# Fitting a nanobody to the charged helices of a tetratricopeptide repeat protein

A surface crowded with both acids and bases is an awkward one to bind. Covering a charged group strips away its water, so the binder has to offer a partner in return, and a charge that suits one neighbour may repel the next. The site on this target, a tetratricopeptide repeat protein from Streptomyces, is such a surface: its helices and loops carry many glutamates, aspartates and arginines, with a few aromatic rings among them.

Target sequence: MEGAIEVYRWQAEYDSWHAPALLARLLARHGRGAEAVEVVRAMNSAEDRIVDLLCELLAAEGRAGEGLAHLDALEARGTWEPWELFRLRARLLAACGRLDEAVEEARASSGSGGPYAAEEMARLLADAGRPEEAIAFLDSDRPEHRRTLGLLLIERGRAEEAVPLPRAPRSTTPPPEPEPGPGPAGHGDCPHF

Starting nanobody: DVQLVESGGGVVQPGGSLRLSCVASGYDYPADYMGWYRQAPGKEREKVAHIDYRDDIKYADSAKGRFTISRDESKNTVYLQMNSLRPEDTAAYYCRAFYPLISEFYWGQGTLVTVSS

Predicted structure:
Amino acid sequence: MEGAIEVYRWQAEYDSWHAPALLARLLARHGRGAEAVEVVRAMNSAEDRIVDLLCELLAAEGRAGEGLAHLDALEARGTWEPWELFRLRARLLAACGRLDEAVEEARASSGSGGPYAAEEMARLLADAGRPEEAIAFLDSDRPEHRRTLGLLLIERGRAEEAVPLPRAPRSTTPPPEPEPGPGPAGHGDCPHF
Amino acid sequence: DVQLVESGGGVVQPGGSLRLSCVASGYDYPADYMGWYRQAPGKEREKVAHIDYRDDIKYADSAKGRFTISRDESKNTVYLQMNSLRPEDTAAYYCRAFYPLISEFYWGQGTLVTVSS
Repeated sequence: MEGAIEVYRWQAEYDSWHAPALLARLLARHGRGAEAVEVVRAMNSAEDRIVDLLCELLAAEGRAGEGLAHLDALEARGTWEPWELFRLRARLLAACGRLDEAVEEARASSGSGGPYAAEEMARLLADAGRPEEAIAFLDSDRPEHRRTLGLLLIERGRAEEAVPLPRAPRSTTPPPEPEPGPGPAGHGDCPHF
Repeated sequence: DVQLVESGGGVVQPGGSLRLSCVASGYDYPADYMGWYRQAPGKEREKVAHIDYRDDIKYADSAKGRFTISRDESKNTVYLQMNSLRPEDTAAYYCRAFYPLISEFYWGQGTLVTVSS
């Protein structure tokens, strides 16, 4: 274990992404989350996958406020999709007990959360023990929501309500899509939970 | 495990064309958001184009009018048709995908495009 961490640390000096990301995740898994944050910060990059990982690690370390400040700085640069910033902000807010602020932003008519805000909020609300609010964020008439809605209903013992939510027929356009999805590993889509 | 594999890169003369492909595998649901990025030597990675779950397409200014993104859901594949290529388009090109059910992004390992005479 310690030897593997040292090998990944050495490799991280020569690999701009894969080795540092593996090192950070290994450190975090073994209770060395503060070091994992340092590894990712030392990459000193605004690249979106690096920012995603940094926010994940900060939330897991109870340092969500630092993540929120980082996203504020990125917003000023204007290079990110609006929904990517909202997605990360919502996770950070949830991690520090401010989920209602994310809910208010997602419900605003101008919708800074983008095309995936409803699904993101539904997952965050369900993980926070607010499943009826999670379900209410989803619209069964929208094909892209049906899978998430069905999974939430089944998880809550409401499988009969999920039966009328079949997968939309596949088309040449996203987002209608078929089977299957891996369940997130409890919170596998976002470490903020 | 999700894997994105890019192909179609190569060496081409200025004004030429290439078509890049990115095949997604290893996850039972298709990605909803897919995009192309590129990184020239010594520069930061930049967005080139994306297609989202509503079929909304956006291009970087440098790509507008020359590049076309498209997708074939039956093959879990996204394409980038690159026409009127310029030396400035020389870069490693990367595919990126978002899987909303697990709320995760994935990257391919890249395919090299060289535009030179």

Residues are numbered sequentially along each chain, not by an antibody scheme. All the structures and outcomes described here are computed predictions, not laboratory measurements.

At the start, the binder's CDR3 loop lies across the target's D48, W83, E84, R87 and R91, while CDR1 and CDR2 reach toward the target's Y116 and its surroundings. Each round makes one edit to the binder and compares the result with the working design, the best one so far.

## The CDR3 and CDR2 loops

The first round makes E104W, in CDR3, and the modelled interface deteriorates. The glutamate has no steady contact with the target, yet with tryptophan in its place the binder can no longer be positioned reliably. The contacts do not explain this, though a bulky ring might disturb the loop that carries it. The starting sequence remains the working design.

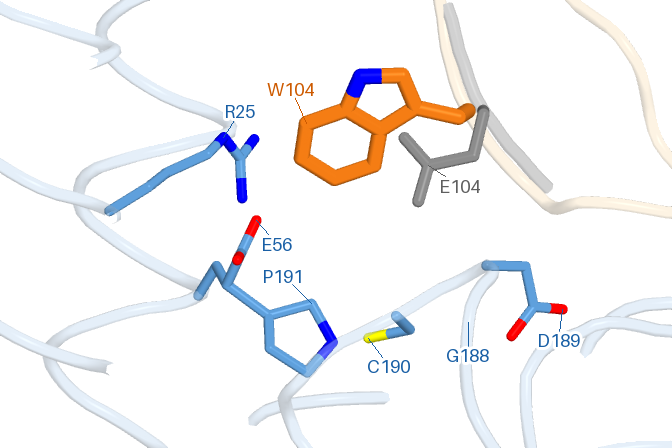
E104W laid onto the earlier pose, with the old side chain in gray, the new one in orange and target residues, including R25, E56 and D189, in blue. The close-ups each come from a single predicted structure, whose polar contacts are dashed; the discussion ignores those that don't recur across predictions.

L101P, also in CDR3, is predicted to be neutral. The leucine rests against the target's R147 and L151, whereas the proline only grazes R123. The pose shifts, and the binder's P100 comes to lie against the target's E119, which may offset the loss. With no gain, the leucine stays.

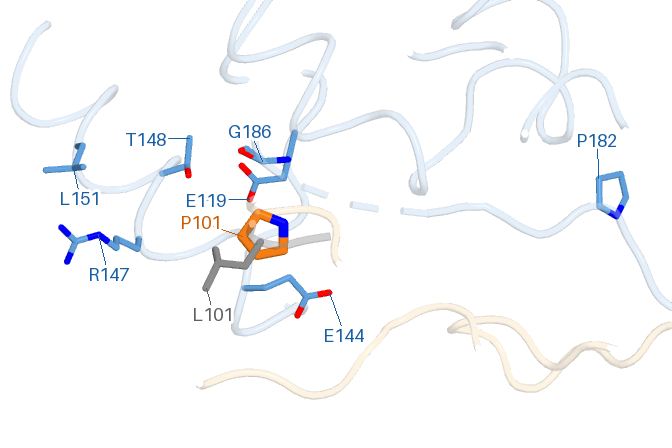
L101P with target residues including E119, R147, T148 and L151.

In CDR2, D52F is predicted to weaken binding. The binder's aspartate only brushes the target's Y116, and the phenylalanine version finds no dependable binding position. So light a contact says little about the cause; perhaps the small polar side chain helps shape its loop. The edit is dropped.

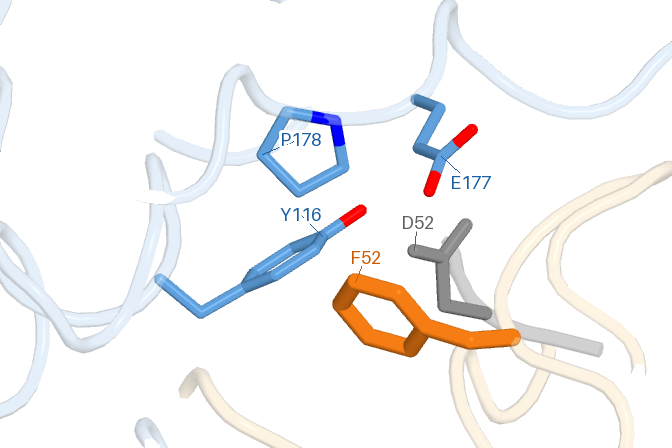
D52F with the target's Y116, E177 and P178.

Back in CDR3, S103N is predicted to be deleterious. The serine hydrogen-bonds to the target's R91 and E120, and its backbone also bonds to R91. With asparagine, the placement of the binder becomes uncertain. A hydroxyl can both donate and accept hydrogen bonds, which suits a spot between a base and an acid. An amide can too, but it is longer and probably misses the geometry, so the serine is kept.

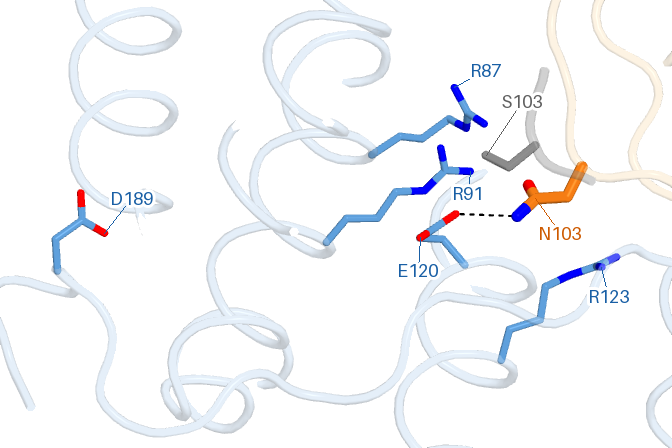
S103N with target residues including R87, R91 and E120.

## CDR1 and the surface around W83

With Y33D, in CDR1, the modelled interface improves. The tyrosine lies against the target's W83, while the aspartate packs against Y116 and hydrogen-bonds to it. As the pose shifts, the backbone of the binder's Y53 also bonds to Y116. There are costs: the binder's D32 leaves Y116 and nears the like-charged E119, and its R96 stops packing against the target's D48. The shorter side chain plausibly lets the loops settle around Y116. Y33D enters the working design.

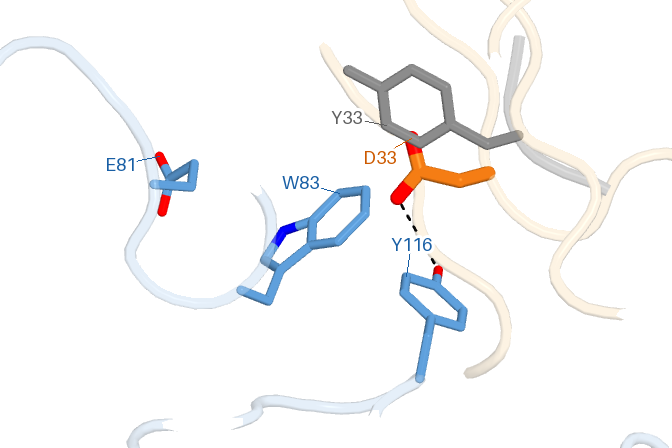
Y33D with the target's E81, W83 and Y116.

F105T, in CDR3, is predicted to weaken binding sharply. The phenylalanine covers the target's D48, W83 and R87, and the threonine version has no trustworthy pose. An aromatic ring offers a broad face to a tryptophan and to the flat end of an arginine, and threonine is probably too small to replace it. The working design keeps F105.

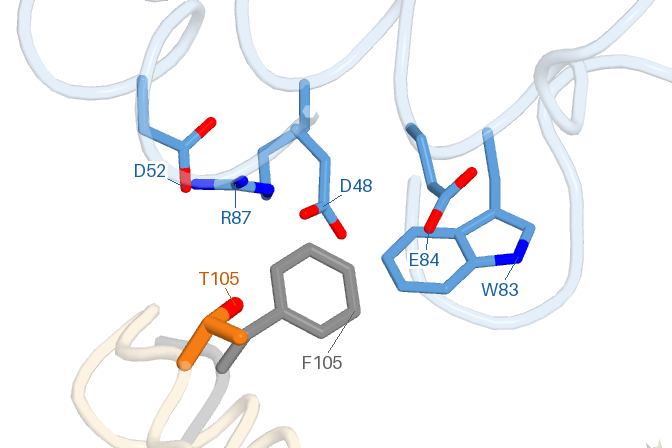
F105T with target residues including D48, W83, E84 and R87.

The next round, G26Y in CDR1, leaves the modelled interface about as good as before. Glycine makes no lasting contact, while the tyrosine reaches P175 and P176 in the target's proline-rich tail. The binder's W107 also gains the target's R49, and its L101 loses T148. The tail is probably mobile, so touching it may be worth little. The edit is not taken up.

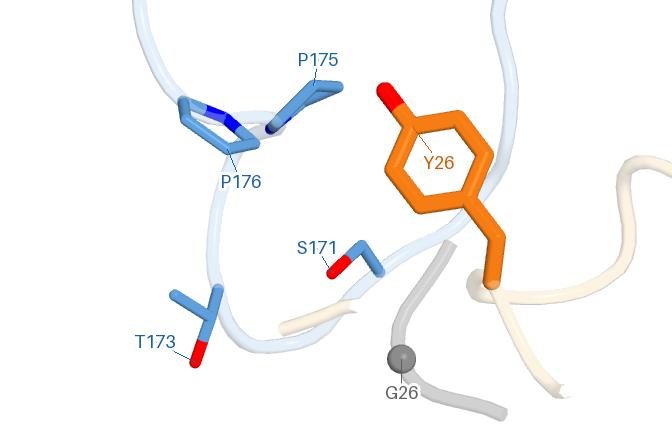
G26Y with the target's S171, T173, P175 and P176.

When R96Y is made in CDR3, the modelled interface deteriorates badly. The arginine forms salt bridges with the target's D48 and E84; with tyrosine, no convincing complex emerges. The likely reason is that these acids lose their positive partner, a role a neutral ring cannot fill. R96 stays.

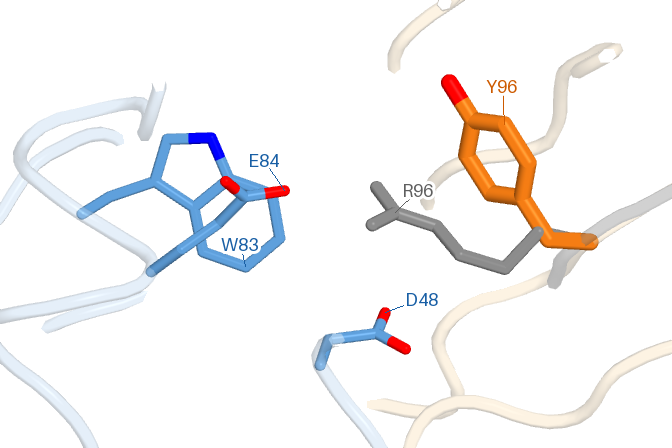
R96Y laid onto the earlier pose, with the target's D48, W83 and E84.

F105Y is predicted to be deleterious, though less so than threonine at the same position. The tyrosine still packs against the target's W83 and R87 but loses D48, and the pose shifts. The binder's W107 gives up a hydrogen bond to D48 and meets R49, while its K58 meets the target's E81. Taken together, the two substitutions suggest that this spot needs a ring and accommodates an added hydroxyl poorly. Phenylalanine is retained.

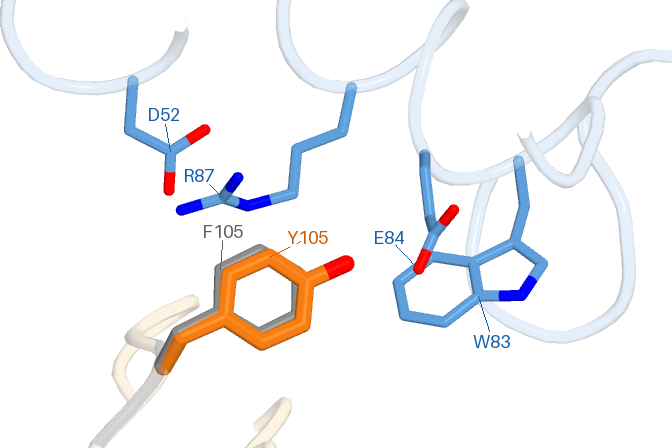
F105Y, with the old binder laid onto the new pose, beside the target's D52, W83, E84 and R87.

## Around Y116 and E119

D32V, in CDR1, is predicted to be neutral. The aspartate sits near the target's E119, an apparent repulsion, and the valine instead packs against Y116 in a shifted pose. Removing like charges sounds helpful, but water may already screen this pair. The working design keeps D32.

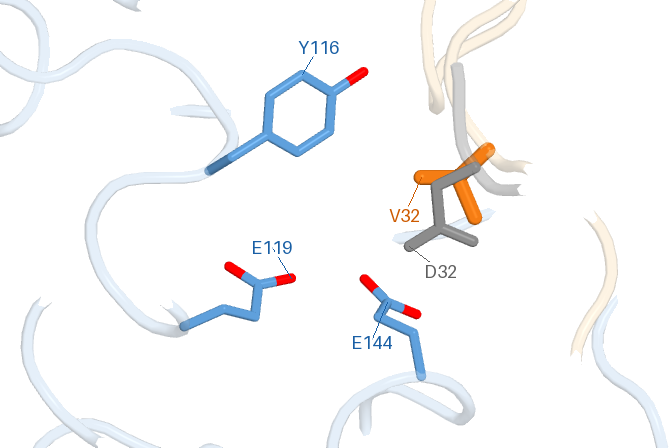
D32V with the target's Y116, E119 and E144.

P100A, in CDR3, is predicted to strengthen binding. Proline touches the target's Y116 and E119, and alanine only Y116. Elsewhere, the binder's D32, L101 and W107 gain packing against the target's Y116, L151 and R49 respectively, although its D33 loses the hydrogen bond to Y116. The benefit seems indirect: without proline's ring constraining the backbone, the loop may seat more comfortably. P100A joins Y33D in the working design.

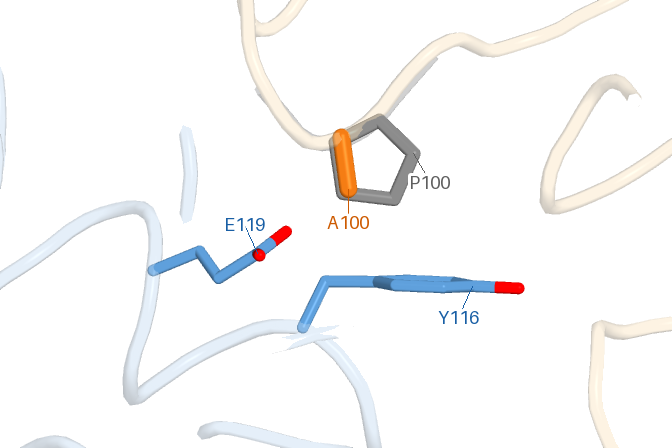
P100A with the target's Y116 and E119.

In CDR2, Y53R is predicted to be beneficial. The tyrosine packs against the target's P115, Y116 and E144, with a hydrogen bond to E144 and another from its backbone to Y116. The arginine keeps that backbone bond and the packing on Y116 and E144. It also hydrogen-bonds to the backbone of P115 and forms a salt bridge with E119, while the shifted pose brings the binder's A100 against E119. A long, positive side chain appears well matched to this acidic corner, and Y53R is carried forward.

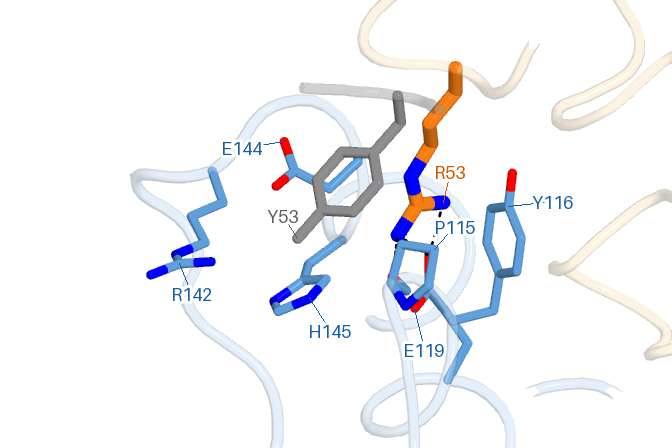
Y53R with target residues including P115, Y116, E119 and E144.

With R53L, the modelled interface deteriorates. The arginine's salt bridge, hydrogen bonds and packing all disappear, leaving the leucine in faint contact with the target's R147. Both tyrosine and arginine offer reach and a polar tip, and leucine's lack of these probably explains its poor fit. The arginine remains.

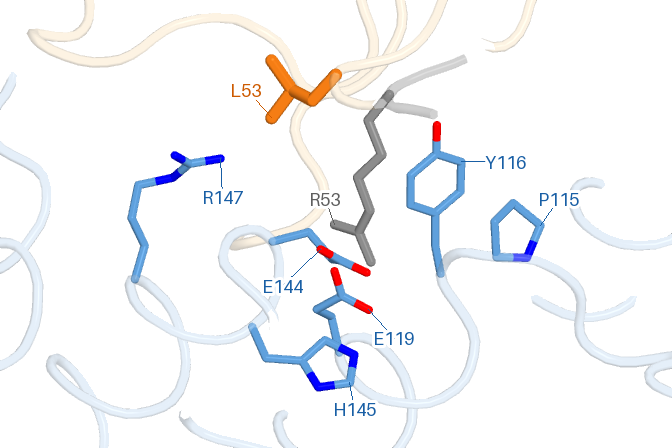
R53L with target residues including P115, Y116, E119, E144 and R147.

## The CDR1 and CDR3 loops

G26R, in CDR1, makes no appreciable difference to predicted binding. The pose shifts, but neither glycine nor arginine holds a steady contact with the target. As with tyrosine earlier, a large side chain here is tolerated without benefit, so the glycine stays.

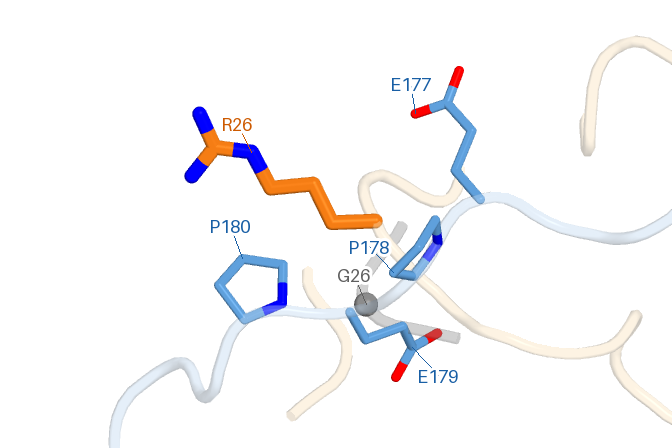
G26R, with the old binder laid onto the new pose, beside the target's E177, P178, E179 and P180.

Y106H, in CDR3, is predicted to be neutral. Neither ring engages the target consistently, which suggests that this side chain contributes little even though it follows F105 in the sequence. The working design is unchanged.

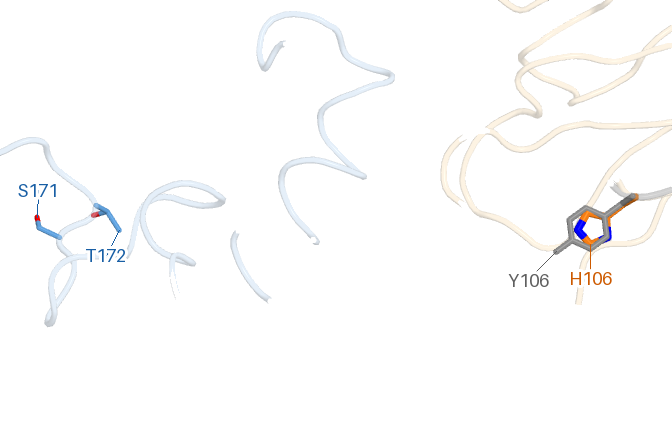
Y106H with the target's S171 and T172.

After D28N, in CDR1, the modelled interface neither improves nor deteriorates. The aspartate has no stable partner, whereas the asparagine, in a shifted pose, touches the target's S171 and hydrogen-bonds to T173. These residues again belong to the tail, where ordering a flexible chain may cost as much as a new bond repays. The edit is set aside.

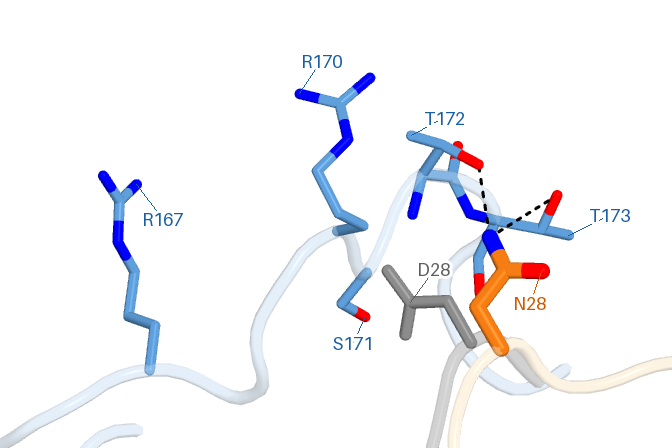
D28N with target residues including R170, S171, T172 and T173.

A100V, in CDR3, is predicted to be neutral. Valine packs against the target's Y116 and E119 just as alanine does, with a shift in pose. Since a larger side chain is tolerated, the earlier gain probably owes more to removing proline than to making room. Alanine stays.

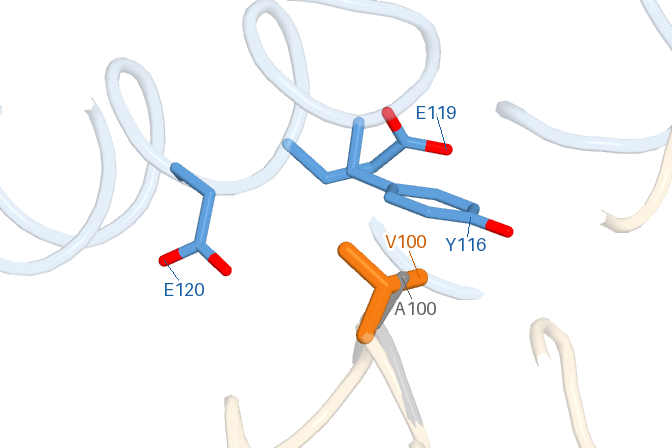
A100V with the target's Y116, E119 and E120.

## The interface as a whole

The best design carries Y33D+Y53R+P100A. Its modelled interface is far better than the starting one, and its pose is predicted with confidence.

Final nanobody: DVQLVESGGGVVQPGGSLRLSCVASGYDYPADDMGWYRQAPGKEREKVAHIDRRDDIKYADSAKGRFTISRDESKNTVYLQMNSLRPEDTAAYYCRAFYALISEFYWGQGTLVTVSS

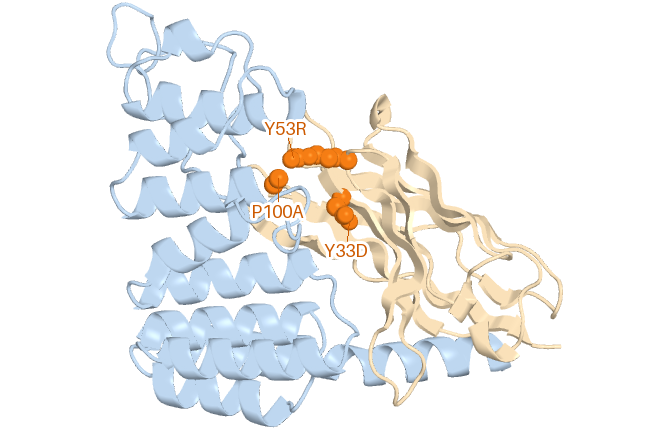
The whole final complex, with the target in pale blue, the binder in pale orange and the side chains that differ from the start as orange spheres.

On one side of the site, the predictions favor keeping three CDR3 side chains. Position 96 needs a positive partner for the target's D48 and E84, which arginine supplies. Position 105 needs an aromatic ring against W83 and R87, with phenylalanine preferred to tyrosine. Position 103 suits a small hydroxyl among R87, R91 and E120. The binder's F98 also lies against W83, R87 and Y116, but no round tests it.

On the other side, the predictions favor surrounding the target's Y116. Aspartate at binder position 33 packs against it and, in the final model, hydrogen-bonds to it again. Arginine at 53 lies along Y116 and pairs with E119, while position 100 takes a small nonpolar residue, alanine or valine. Positions 32 and 101 touch the target but tolerate the replacements tried.

The predictions argue against removing the charge at 96, shrinking the ring at 105, lengthening the serine at 103, or putting leucine at 53 or proline at 100. They also disfavor large aromatics at binder positions 52 and 104, although the original residues there make little or no contact. Reaching for the target's tail brings no predicted gain. What this target appears to want is well-placed charges and hydrogen bonds, together with close packing against W83 and Y116.